# Tuning a nanobody against a putative Se/S carrier domain

The target is a putative Se/S carrier protein-like domain-containing protein from Carboxydothermus, possibly represented here by a single domain.

Target sequence: MRELVFLTFPSIHHLLQLEDILKEKSFKFQMIPLPREIRSDCGTCLLIEKEATENILTLAQKQGIPVEGVYPVTDEKKIRFYQKLFSLM

Starting nanobody: QVQLVESGGGLVQAGGSLRLSCAASGYSVSDYNSGWYRQAPGKERELVAGIYAGSGWTYYADSVKGRFTISRDNAKNTVYLQMNSLKPEDTAVYYCAAGRFFTPENAYWGQGTQVTVSS

Here is the predicted structure of the unmutated complex.
């Protein structure tokens, strides 16, 4: 079972900038609505593999793309739901 | 008013260790992302390590991975950088920063503390 992480951003613009890089470099991700328990100015976040998080954050830092928050998916009641969403890509 | 005060810098031999401290006032370290940056002469300031608010997820630059550890103590409102296996290449002024993101334009900054690693 792959562990997942939410990345939050200051704006949809910053999310889309990183998304383009992730597509180019063939990282797996899913754009999803921000979970209600997470507070952010942007109502959309990226769902990524926990194993890829460090590499993705390094790419964002090098490109000057601000990542506001990093949240492991830990809610046992919701893990299966997010795993399904992630597999749709 | 926000204030960040670094301490713990100094001269150390290669292979040695130092622990930097960043005492914060005017906000809670658990509410904002905290980072350690460094700047060597003639180079741009670079993010070395970060700790995200809320989750406590940590980030490390490739050059320090496995050697440096960032942590925070909410009770003391302090952020730490434990630096082990120091190399001459780690010589720089180290800055503590806090903000919503890890960017220079959106962070509060300390005054910096010098770390010098001799061979």
């Amino acid at each position: 079972m792959r562990e997942l992480v939410f990345l939050t951003f200051p704006s949809i613009h910053h999310l889309l900038q990183l998304e383009d890089i992730l597509k180019e470099k063939s990282f797996k991700f899913q754009m999803i609505p921000l979970p209600r328990e997470i507070r952010s100015d942007c109502g959309t976040c990226l769902l990524i593999e926990k194993e890829a998080t460090e590499n993705i954050l390094t790419l964002a830092q090098k490109q000057g793309i601000p990542v506001e928050g990093v949240y492991p998916v830990t809610d046992e009641k919701k893990i299966r739901f997010y795993q399904k969403l992630f597999s749709l890509m | 008013q926000v204030q960040l005060v670094e301490s713990g810098g100094g001269l150390v031999q290669a292979g040695g260790s130092l622990r930097l401290s960043c005492a914060a006032s005017g906000y809670s370290v658990s509410d904002y992302n905290s980072g350690w940056y460094r700047q060597a002469p003639g180079k741009e300031r670079e993010l070395v390590a970060g700790i995200y608010a809320g989750s406590g997820w940590t980030y490390y630059a490739d050059s320090v991975k496995g050697r440096f550890t960032i942590s925070r103590d909410n009770a003391k409102n302090t952020v730490y950088l434990q630096m082990n296996s120091l190399k001459p290449e780690d010589t720089a002024v180290y800055y503590c920063a806090a903000g919503r993101f890890f960017t220079p334009e959106n962070a509060y900054w300390g005054q910096g503390t010098q770390v010098t690693v001799s061979s």

The site spans a helical stretch (Lys50 to Gln61), strands (Val5, Glu68 to Pro72) and loops (Pro10, Asp41, Pro66, Val67). Numbering is sequential along each chain, without an antibody scheme.

Structures, and whether a swap helps or harms binding, are computed rather than measured. Each design modifies the baseline, the best binder so far.

## Y52N

Problem: Does the binder bind better with Y52N in CDR2?

Solution: No, the prediction is far worse. Tyr52 lies against target Leu57 and Val67 through Val70, whereas the Asn52 design finds no reliable pose. A small polar amide probably cannot replace the ring's broad surface.

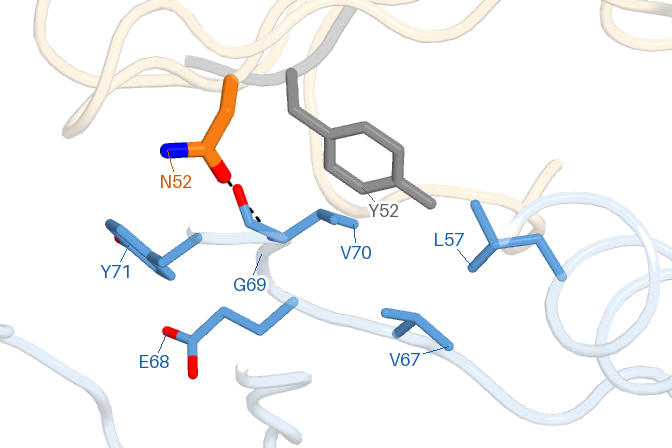
Y52N near target Leu57 and Val67 to Tyr71, with the old side chain gray, the new orange and target residues blue. Each close-up shows one of several predicted models, with close polar atoms joined by dashes; the discussion ignores those that don't recur across predictions.

## Y52I and R100D

Problem: Suppose we introduce Y52I and, in CDR3, R100D. What happens?

Solution: Predicted binding falls sharply, leaving no dependable model. The ring at 52 goes, and an acid replaces Arg100, which forms salt bridges with target Asp41 and Glu68. Lost packing and charge repulsion could both contribute.

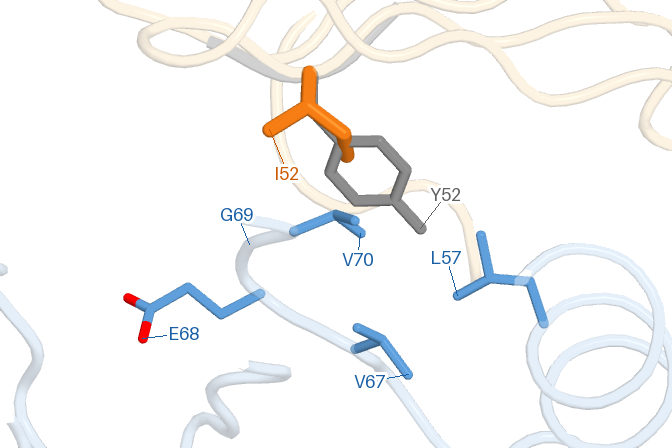
Y52I, laid onto the earlier pose, near target Leu57 and Val67 to Val70.

## F102L

Problem: Is F102L in CDR3 positive, negative or null for affinity?

Solution: Null, most likely. Phe102 only grazes target Gln61 and Leu102 makes no lasting contact, so little seems at stake. The baseline stays.

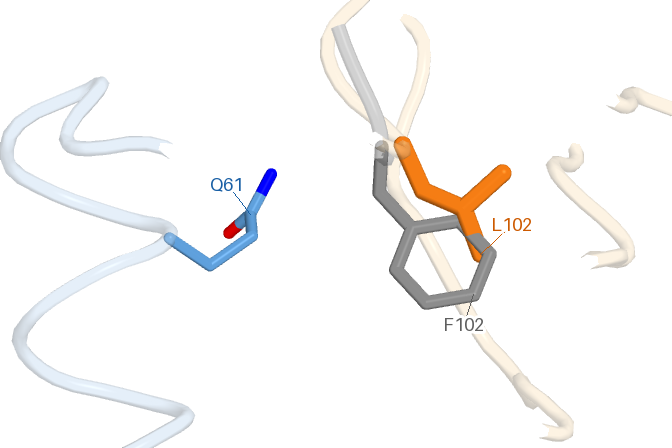
F102L near target Gln61.

## F101Y

Problem: Which way does F101Y in CDR3 shift affinity?

Solution: Upward, by prediction. Phe101 rests on target Pro10 and Pro66; Tyr101 keeps both and adds Glu68, which may explain the gain. This becomes the baseline.

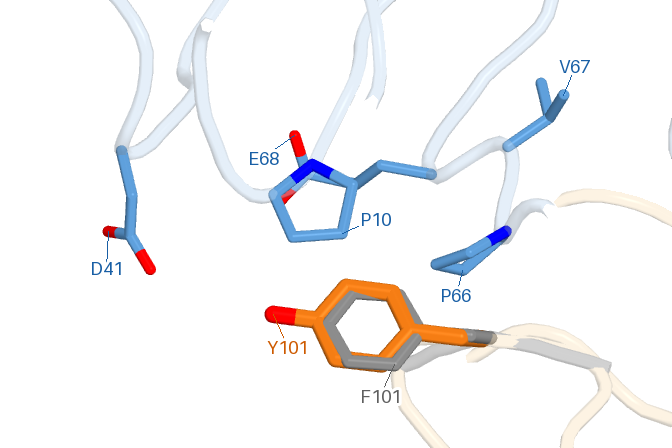
F101Y near target Pro10, Pro66 and Glu68.

## Y52T and Y59T

Problem: What do Y52T and Y59T in CDR2 do to binding?

Solution: They are predicted to weaken it greatly, and placement becomes uncertain. Tyr52 covers target Val67 to Val70, while Tyr59 covers target Leu57 and Thr58. Two short threonines probably leave too much uncovered.

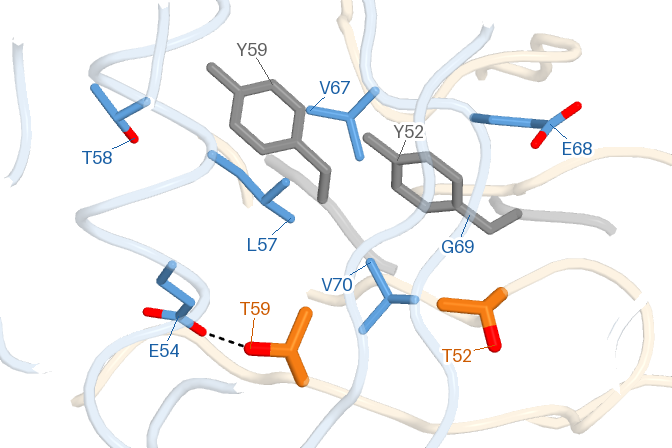
Y52T and Y59T near target Leu57, Thr58 and Val67 to Val70.

## W57Y and G99N

Problem: Does the binder do better with W57Y in CDR2 and G99N in CDR3?

Solution: No, it is predicted to bind worse. Trp57 spans target Val5, Lys50, Thr53, Val70 and Pro72. The smaller Tyr57 keeps Thr53 and Val70 and gains Leu57, but loses the rest. Neither Gly99 nor Asn99 steadily touches the target, so the reduced ring is the likelier cause.

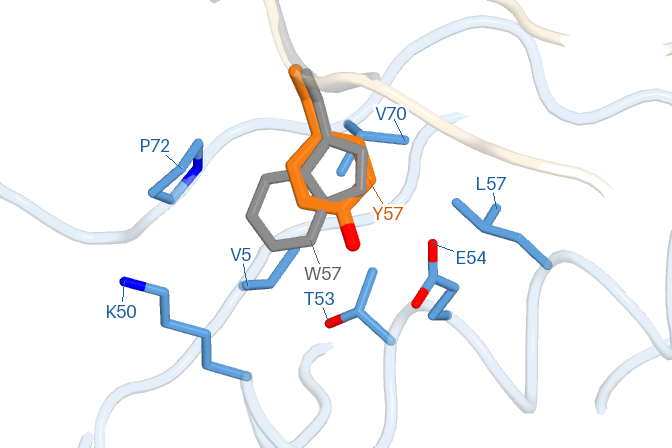
W57Y near target Val5, Lys50, Thr53, Leu57, Val70 and Pro72.

## S55Y and R100N

Problem: Say we introduce S55Y in CDR2 with R100N. What follows?

Solution: Expected binding drops steeply, with no trustworthy pose. Ser55 hydrogen-bonds to the backbone of target Val70 and sits against Tyr71, where a ring may not fit. Neutral Asn100 also cannot form Arg100's salt bridges.

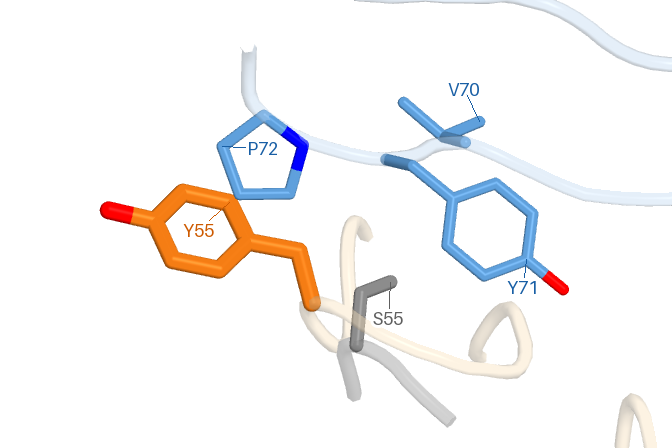
S55Y near target Val70, Tyr71 and Pro72.

## Y52N and A53G

Problem: How would you rate Y52N with A53G, both in CDR2?

Solution: Strongly negative, most likely; the model settles on no clear pose. Ala53 only brushes target Tyr71. Y52N alone is similarly damaging, so losing the ring from the target strand may be explanation enough.

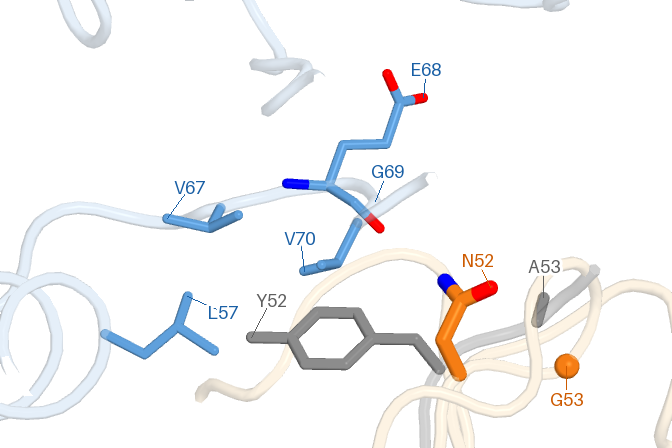
Y52N and A53G, laid onto the earlier pose, near target Leu57 and Val67 to Val70.

## N33E and Y52G

Problem: In which direction do N33E in CDR1 and Y52G move affinity?

Solution: Far downward, by prediction, without a credible pose. Asn33 hydrogen-bonds to the backbone of target Glu68; glutamate cannot donate such a bond and brings a like charge. Gly52 removes the ring entirely. Either could be responsible.

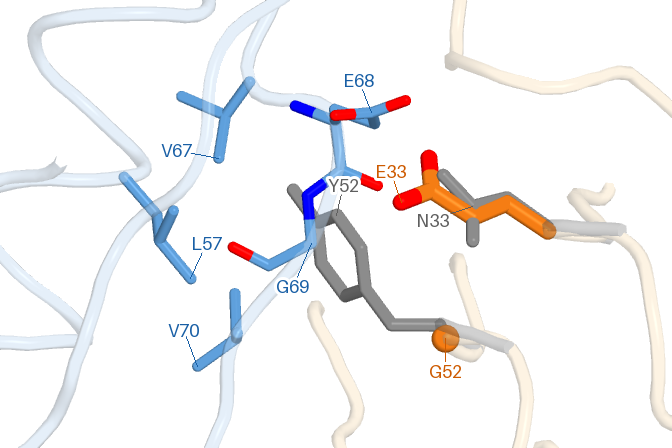
N33E and Y52G, laid onto the earlier pose, near target Leu57 and Val67 to Val70.

## G99L and Y101F

Problem: What do G99L and Y101F do to binding?

Solution: Modelled binding weakens greatly and the pose becomes unreliable. Tyr101 touches target Pro10, Pro66 and Glu68, but phenylalanine is tolerated there in the starting binder. Suspicion therefore falls on Leu99, which might distort CDR3, although Gly99 has no steady target contact.

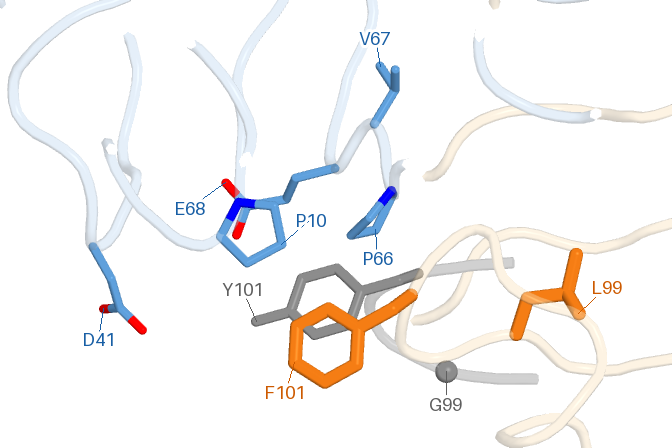
G99L and Y101F near target Pro10, Pro66 and Glu68.

## Y52F and R100K

Problem: Is binding better with Y52F and R100K?

Solution: Yes, it is predicted to improve. Phe52 keeps a ring on target Glu68 to Val70, trading Val67 for Leu57. Lys100 retains the salt bridge to target Asp41 but not Glu68. Elsewhere, binder Tyr59 gains packing on target Glu54 and a hydrogen bond to Thr58, while binder Tyr60's backbone bonds to Glu54. These additions may help, but neither swap can take sole credit. Both enter the baseline.

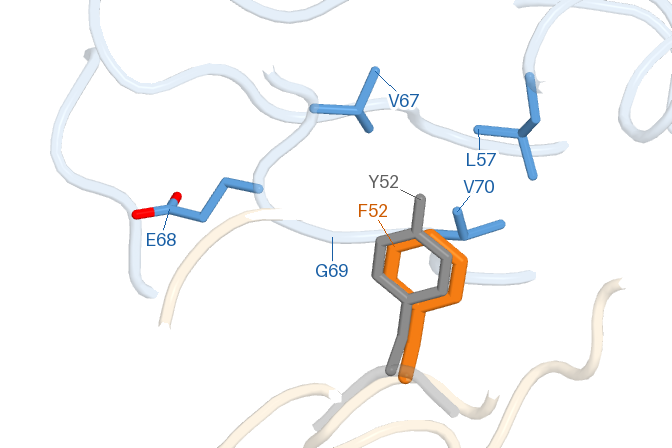
Y52F near target Leu57 and Val67 to Val70.

## F52Y and Y101V

Problem: Suppose we introduce F52Y and Y101V. How does binding respond?

Solution: Predicted binding increases. Tyr52 regains target Val67, and Val101 touches target Pro10, Pro66 and Glu68 just as tyrosine does, suggesting that no ring is needed there. Binder Tyr59 picks up target Gln61, while the previous design's additions at Tyr59 and Tyr60 disappear. The contacts do not clearly explain the gain. Both swaps carry forward.

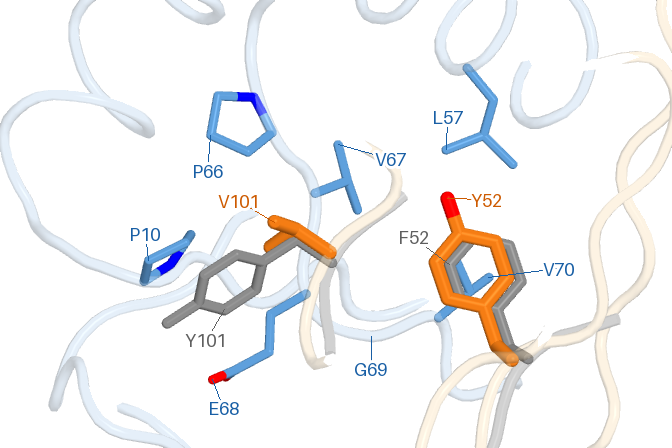
F52Y and Y101V near target Pro10, Leu57 and Pro66 to Val70.

## Y52F and W57Y

Problem: Are Y52F and W57Y together positive, negative or null?

Solution: Strongly negative, most likely. Phe52 preserves the packing of Tyr52, but Tyr57 again gives up target Val5, Lys50 and Pro72 while gaining Leu57. Binder Tyr59 exchanges packing on target Gln61 for a hydrogen bond to Thr58. Losing tryptophan's reach is the more plausible cause.

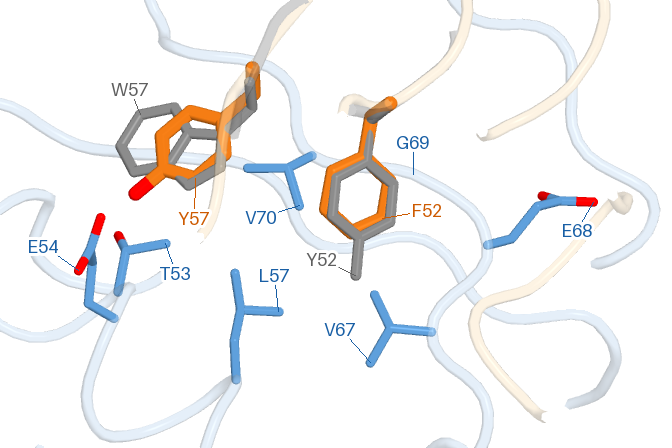
Y52F and W57Y near target Thr53, Leu57 and Val67 to Val70.

## Y52F and S55N

Problem: Which way do Y52F and S55N push affinity?

Solution: Steeply downward, by prediction, with no convincing pose. Phe52 fits against the target strand in other designs, which points toward Asn55. It may be too long to reproduce serine's hydrogen bond to the backbone of target Val70.

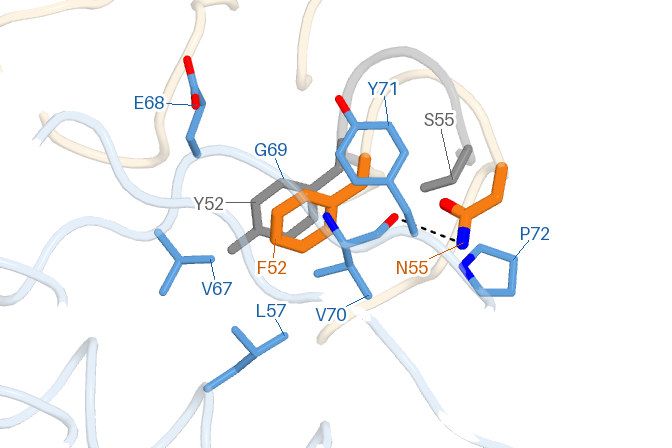
Y52F and S55N near target Leu57 and Val67 to Pro72.

## F102Y

Problem: What does F102Y do to binding?

Solution: It is predicted to weaken binding severely, and the binder cannot be placed with confidence. Phe102 hardly meets target Gln61 and leucine is tolerated, so the contacts do not explain why one hydroxyl costs so much.

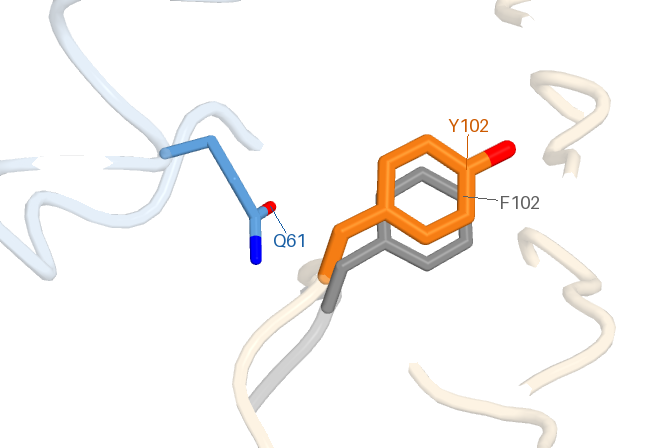
F102Y near target Gln61.

## W57Y and V101Y

Problem: Does the binder improve with W57Y and V101Y?

Solution: No, predicted binding is worse. Tyr101 matches valine's contacts, while Tyr57 once more trades target Val5, Lys50 and Pro72 for Leu57. Binder Tyr52 loses target Val67, and Tyr59 loses Gln61. New hydrogen bonds from binder Tyr59 and Tyr60 to target Thr58 and Glu54 apparently do not compensate.

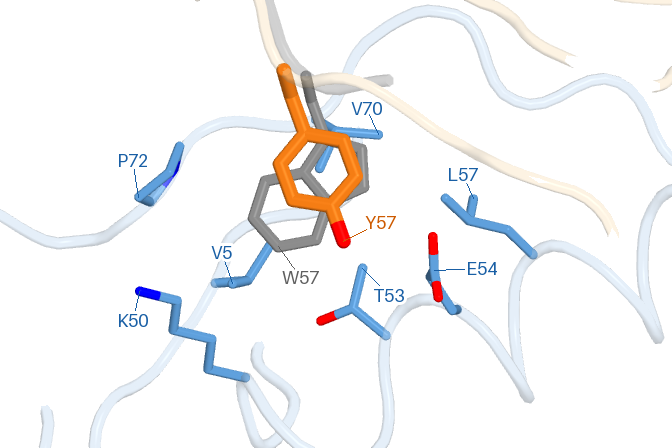
W57Y near target Val5, Lys50, Thr53, Leu57, Val70 and Pro72.

## What this target wants

The best design comes from the F52Y and Y101V step. It differs from the start only by R100K and F101V, yet is predicted to bind far better, with a confidently modelled interface.

Final nanobody: QVQLVESGGGLVQAGGSLRLSCAASGYSVSDYNSGWYRQAPGKERELVAGIYAGSGWTYYADSVKGRFTISRDNAKNTVYLQMNSLKPEDTAVYYCAAGKVFTPENAYWGQGTQVTVSS

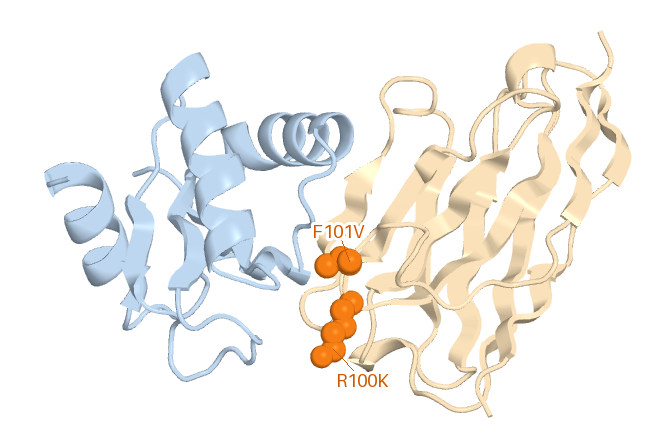
The final complex, with the target pale blue, the binder pale orange and side chains that differ from the start as orange spheres.

The predictions favor an aromatic CDR2: tyrosine or phenylalanine at 52 over the target strand, Trp57 reaching from target Val5 to Pro72, and Tyr59 on the helix. Binder Asn33 and Ser55 supply hydrogen bonds to the target backbone, while framework Leu47 meets target Gln61 and Lys65 pairs with target Glu54. In CDR3, they favor a positive charge at 100 facing target Asp41, and a hydrophobic side chain at 101, as compact as valine, against the target's prolines.

They disfavor Asn52 and Tyr102. On evidence from paired swaps only, they also argue against other non-aromatic residues at 52, tyrosine at 57, larger side chains at 55 or 99, and removing the positive charge at 100.